# Reading mutations in a minibinder for a folate-binding domain protein

Target, a bacterial aminomethyltransferase folate-binding domain-containing protein: MAEIKRESPVRFPVSPKQNEVRDNWTVALEYDDEGPGPWLVDLAHKIRWDLQDSGIGDLTVGELAVPSDPGACTFADNTLVNRMNRTQASIYHLGEATFALPDATGYTDVSETTVFVALFGPGSFRVAEKLTNLDFMDPGKAAPFLLQGPVCHVPCQVVILEKTADGNGGFLLTCSRGYGDSMVHAILEAGAEFGLRPAGENRFNNWIQGL

Starting binder, 94 residues: SEEEEEERLREEIYEAAEDLLEERGLDDLDVDELLYHAENILQGAKVEGKKLGDLTEDEIEDYYDDYFEFYQDDIIEELYDVVLEALLRVAENN

The site combines strands and loops of the target. The binder's second helix lies against target Q52, R86, T87 and P155, its third helix meets target P70, N85 and R86, and the following loop runs along target Q148 to P150.

Every structure and outcome here is computed, and no affinity has been measured. Each mutant is built from and compared with the current lead, the best design so far. Mutations always refer to the binder.

## Mutant 1: Y36F and Y71F

What do Y36F and Y71F do to the interaction with the target?

Prediction: They loosen it greatly, and the starting design remains the lead.

Both binder tyrosines rest on target P155, and Y71, in the loop, also covers target Q148 to P150. Phenylalanine keeps each ring but drops its hydroxyl. No reliable pose emerges, and the old contacts do not reveal which loss matters.

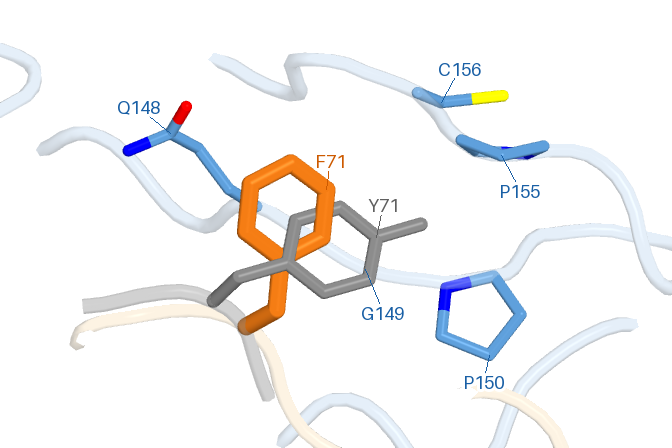
Y71F near target Q148, G149, P150 and P155, with the old side chain gray, the new one orange and target residues blue. Here and below, any dashes link polar atoms that lie close in one sampled model; the discussion ignores those that don't recur across predictions.

## Mutant 2: G44D

Does G44D improve binding to the target?

Prediction: No, it is a large regression.

Binder G44, in the second helix, only grazes target Q52 and T87. With aspartate there, the binder cannot be placed with confidence. A short, charged side chain may be costly to shield from water in this spot.

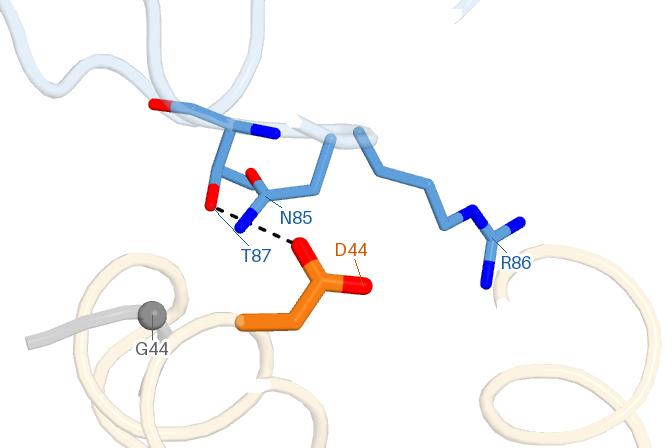
G44D beside target N85, R86 and T87.

## Mutant 3: Y71W

Is Y71W worth keeping for binding purposes?

Prediction: Yes, binding improves, and this mutant becomes the lead.

Tryptophan stays against target Q148, G149 and P155 but leaves P150. Binder F70 loses its backbone hydrogen bond to target Q148, and binder Q72 stops touching target L134. The broader ring plausibly makes up for this by covering the glycine and proline surface better.

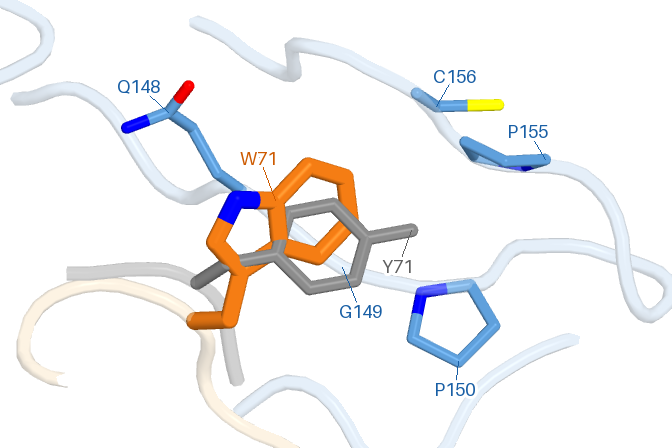
Y71W with target Q148, G149, P150 and P155.

## Mutant 4: V47T and F70N

True or false: with V47T and F70N, the binder binds less well than the current lead.

Prediction: False; it binds better, and both mutations carry forward.

In the second helix, threonine keeps valine's packing against target Q52, D53 and T87 and adds a hydrogen bond to Q52. In the third, binder N70 still touches target P70, leaves target N85 and regains the backbone bond to target Q148. Binder D66 trades its salt bridge with target R86 for packing. Either mutation could supply the gain.

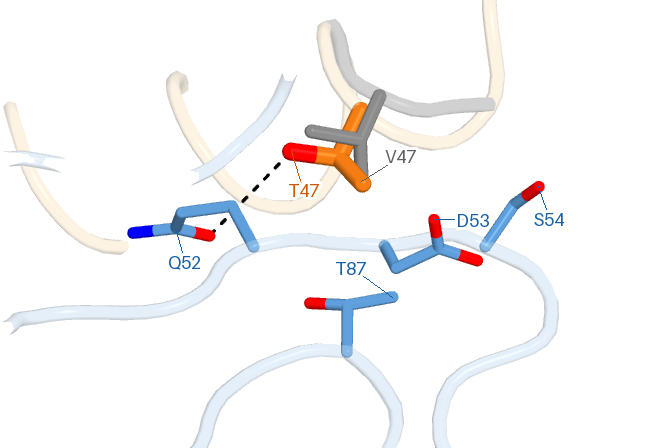
V47T among target Q52, D53, S54 and T87.

## Mutant 5: D66L and I75A

Should D66L with I75A be a priority when choosing binders to make?

Prediction: No, binding falls sharply.

Leucine at binder 66 still lies against target R86 but cannot complement its positive charge. Alanine at 75 gives up a faint touch on target N133. Binder T47 also loses its hydrogen bond, and binder Y63 leaves target R86. The missing acid is a plausible cause, though it is not tested alone.

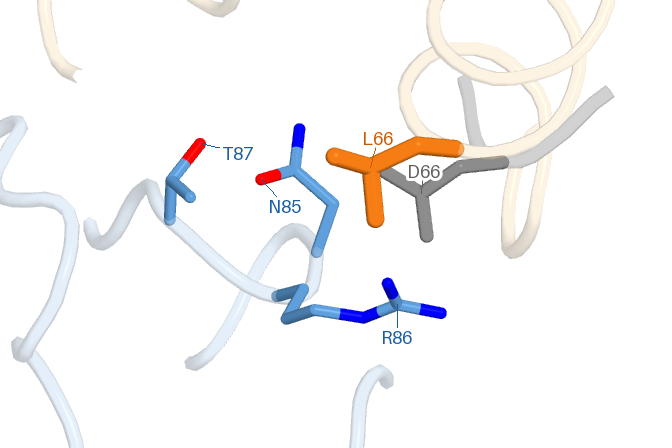
D66L near target N85, R86 and T87.

## Mutant 6: E12Q and T47V

How do E12Q and T47V affect the interaction?

Prediction: They loosen it substantially.

Binder position 12, in the first helix, makes no lasting target contact either way. Valine at 47 packs as threonine does but cannot hydrogen-bond to target Q52. Although binder D66 regains its salt bridge, the result suggests that the hydroxyl helps, provided E12Q has no indirect effect.

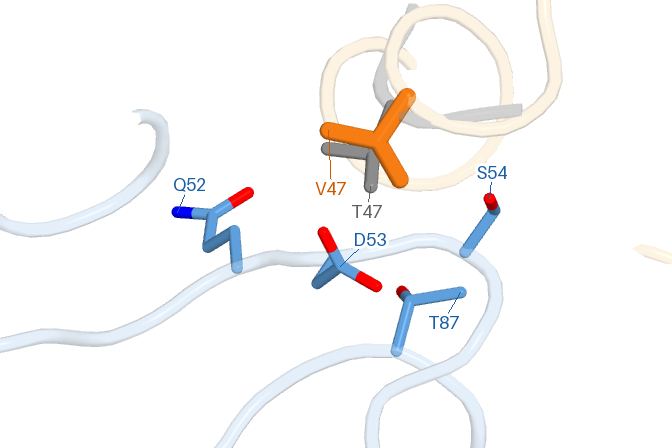
T47V among target Q52, D53, S54 and T87.

## Mutant 7: Y67T and W71S

Does the Y67T and W71S mutant represent an improvement?

Prediction: No, binding is far poorer.

Binder Y67, in the third helix, merely brushes target N85, whereas W71 covers target Q148, G149 and P155. With both rings gone, no dependable complex is modelled. Serine's inability to cover that patch is the likelier cause, but Y67T may contribute.

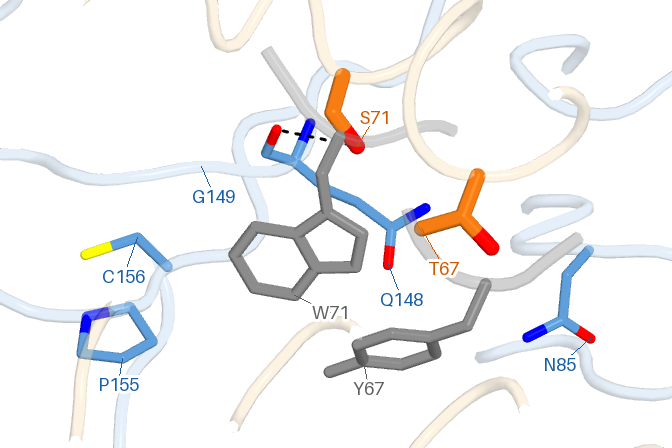
W71S and Y67T with target N85, Q148, G149 and P155.

## Mutant 8: E48L and Y67L

Would E48L and Y67L be worth adopting?

Prediction: No, binding declines steeply.

Binder E48, in the second helix, forms a salt bridge with target R86 and leans on target T87. Leucine cannot make that bridge, and Y67L removes the ring near target N85. The pose becomes uncertain, so the blame cannot be divided.

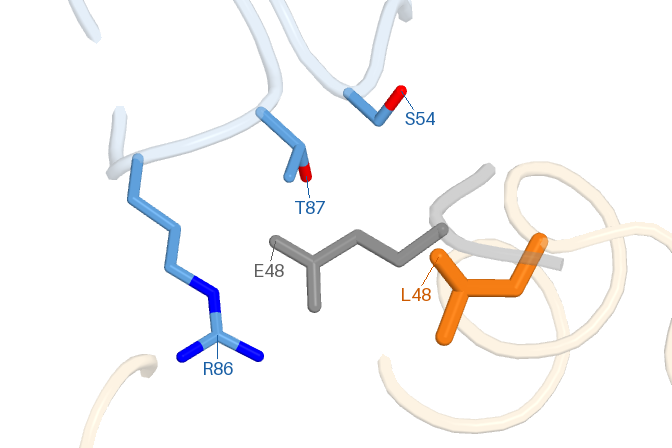
E48L beside target S54, R86 and T87.

## Mutant 9: E48T and N70I

True or false: E48T and N70I leave the binder weaker than the current lead.

Prediction: True, it binds much less well.

Threonine is short and uncharged, a poor partner for target R86. Isoleucine puts a branched, nonpolar group where binder N70 touches target P70 and bonds through its backbone to target Q148. No trustworthy pose results, and either change could be responsible.

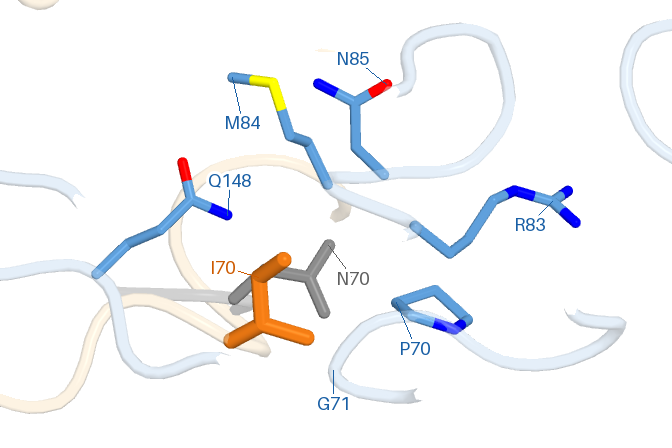
N70I near target P70, M84, N85 and Q148.

## Mutant 10: Q43N and Q72R

Do Q43N and Q72R deserve priority?

Prediction: No, binding drops a long way.

Binder Q43 lies against target Q52, which the shorter asparagine may not reach. In the current lead, binder Q72 touches target L134, hydrogen-bonds to the backbone of target D135 and pairs backbone to backbone with target Q148. A long, charged arginine might disturb this, but without a convincing pose that remains a guess.

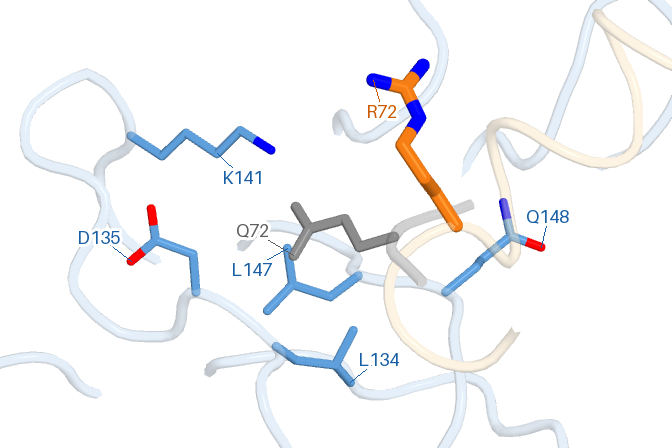
Q72R laid onto the earlier design's pose, with target L134, D135, K141 and Q148.

## Mutant 11: E33I and G44M

What effect do E33I and G44M have on the interaction?

Prediction: They tighten it, giving a new lead.

Isoleucine at binder 33 keeps the contact with target P155, offering a nonpolar surface to the proline ring. Methionine at 44 packs against target N85 and T87, and binder D66 recovers its salt bridge. There is evidently room at 44, so aspartate's trouble probably lies in its charge or shape. Neither mutation earns the credit alone.

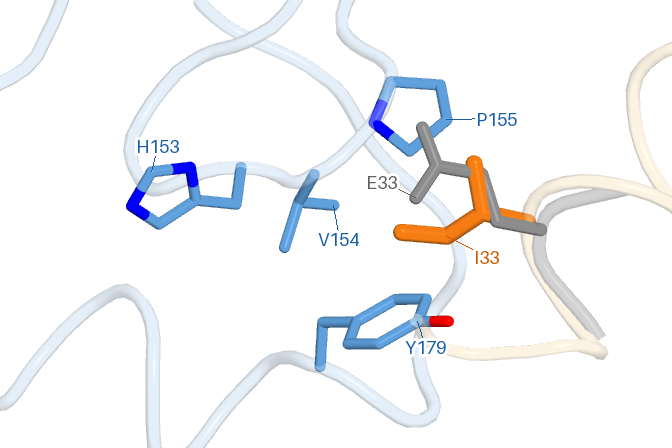
E33I near target H153, V154, P155 and Y179.

## Mutant 12: D74P and N94Q

Are D74P and N94Q an improvement?

Prediction: Yes, binding improves, and both join the lead.

Binder D74 only skims target N133, and neither P74 nor the terminal Q94 holds a target contact. Elsewhere, binder Y36 gains a hydrogen bond to target Q157, while binder Q72 loses its bond to target D135. Proline may stiffen the loop, but the contacts offer no direct explanation.

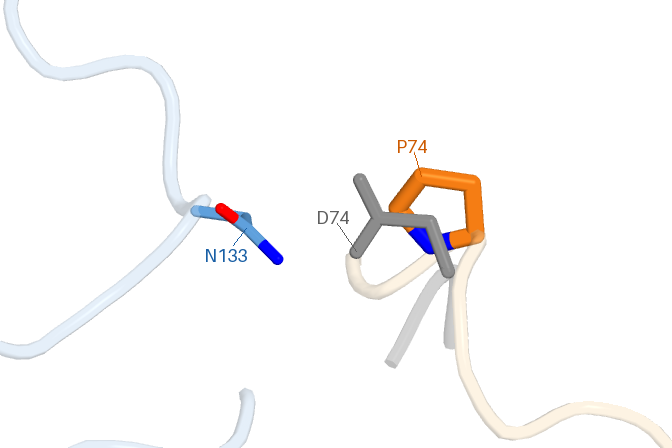
D74P near target N133.

## Mutant 13: S1G and A17I

If S1G and A17I are adopted, does binding benefit?

Prediction: No, it declines.

Neither the binder's first residue nor position 17, in the first helix, has a steady target contact before or after. Binder W71 gains contact with target P150, but Y36 loses its bond to target Q157. Bulkier isoleucine might shift the helices, an indirect effect at most.

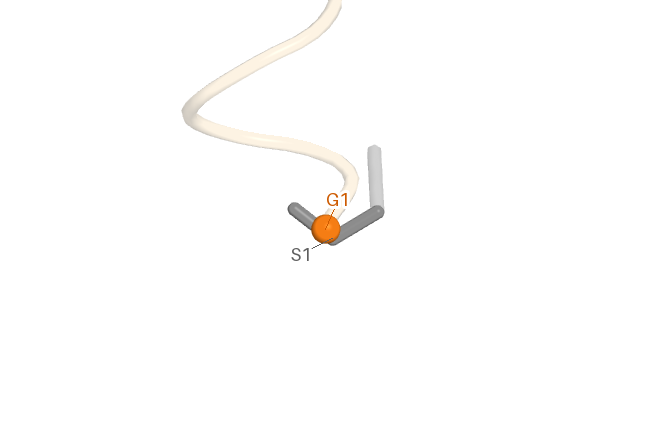
S1G, with no target residue close enough to draw.

## Mutant 14: I75G and I76E

True or false: with I75G and I76E, the binder falls behind the current lead.

Prediction: False; it binds about as well, and the lead stays.

Neither loop isoleucine holds the target. Binder G75 also stays clear, while E76 reaches target P150. Binder Q72 regains its bond to target D135 as T47 loses its bond to target Q52. These changes may offset each other, and the T47 bond appears dispensable here.

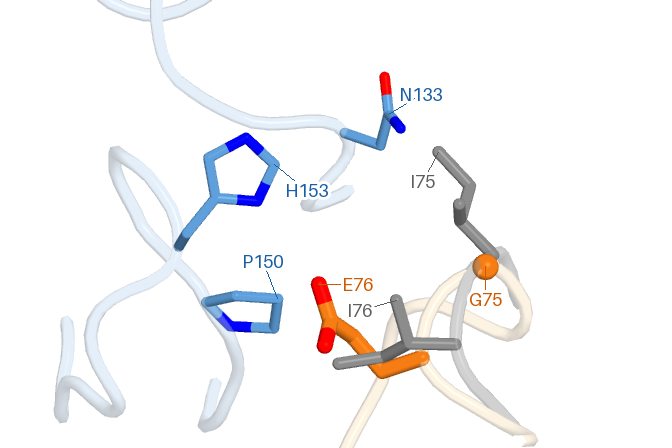
I76E and I75G near target N133, P150 and H153.

## Mutant 15: E39M

Is there reason to prioritize E39M?

Prediction: Not particularly; binding is essentially unchanged, and the lead stays.

Binder position 39 is on the second helix, but neither glutamate nor methionine engages the target. The added nonpolar surface apparently has nothing to rest against.

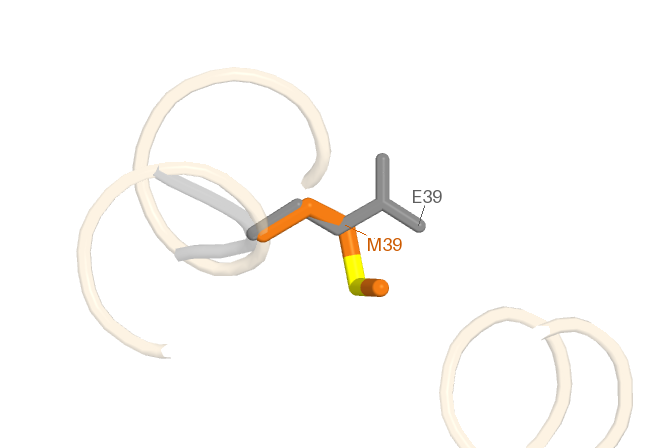
E39M, with no target residue within drawing range.

## Mutant 16: E48K

What does E48K do to the interaction?

Prediction: It loosens it severely.

The salt bridge to target R86 disappears, and lysine lies against target S54 instead. Binder M44 leaves target N85 and T87, and new hydrogen bonds elsewhere do not compensate. This lone mutation points to a need for negative charge here, consistent with the leucine and threonine mutants.

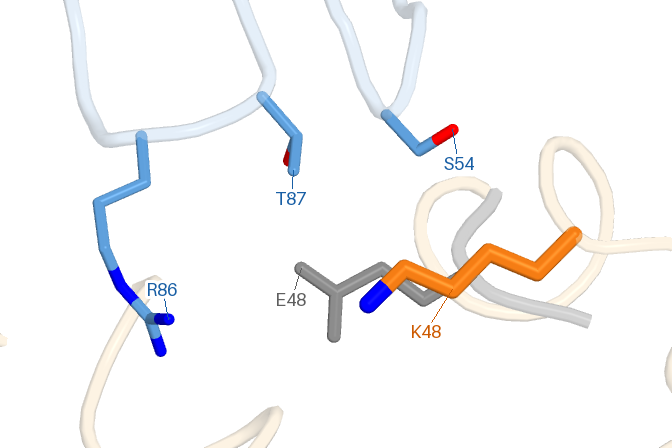
E48K beside target S54, R86 and T87.

## Mutant 17: E48D

Does E48D improve binding?

Prediction: No; binding is neither better nor worse, so the lead stays.

The shorter aspartate loses contact with target T87 but preserves the salt bridge to target R86. Binder Y63 and D66 lose their packing on that arginine at little apparent cost. Charge seems to matter more than length at 48.

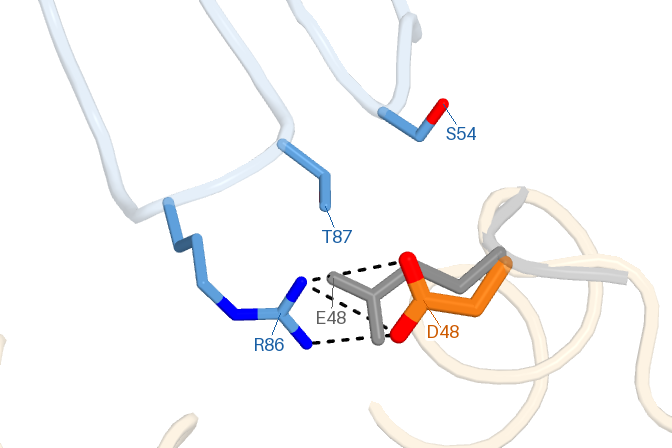
E48D beside target S54, R86 and T87.

## What this target wants from a binder

The best design is mutant 12, which carries E33I, G44M, V47T, F70N, Y71W, D74P and N94Q. It has a confidently modelled interface and is predicted to bind far better than the start.

Final binder: SEEEEEERLREEIYEAAEDLLEERGLDDLDVDILLYHAENILQMAKTEGKKLGDLTEDEIEDYYDDYFENWQDPIIEELYDVVLEALLRVAENQ

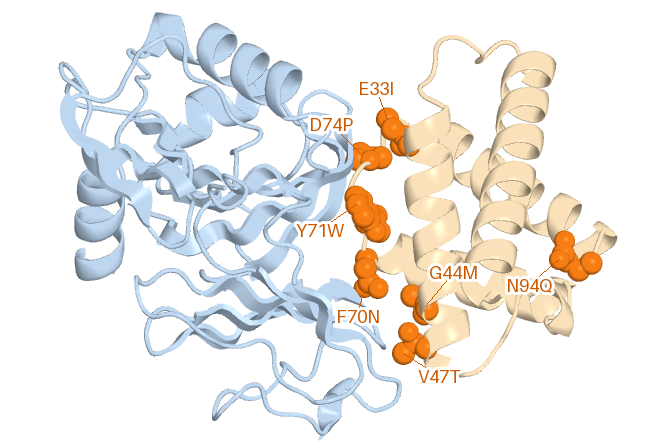
The final complex, with the target pale blue, the binder pale orange and side chains that differ from the start as orange spheres.

The clearest support comes from single mutations. The predictions favor tryptophan at binder 71, over target Q148, G149 and P155, and an acid of either length at binder 48, facing target R86.

Paired mutations give more tentative support to binder T47 beside target Q52, M44 against target N85 and T87, I33 on target P155, N70 by target P70, and P74 in the loop. The predictions also favor retaining binder D66 near target R86, Y36 with its hydroxyl toward target Q157, and Q43, Y67 and Q72.

They disfavor aspartate at binder 44, a positive or neutral residue at 48, and a small side chain at 71. Binder positions 39, 75 and 76 look more tolerant, though even mutations away from the interface can shift predicted binding.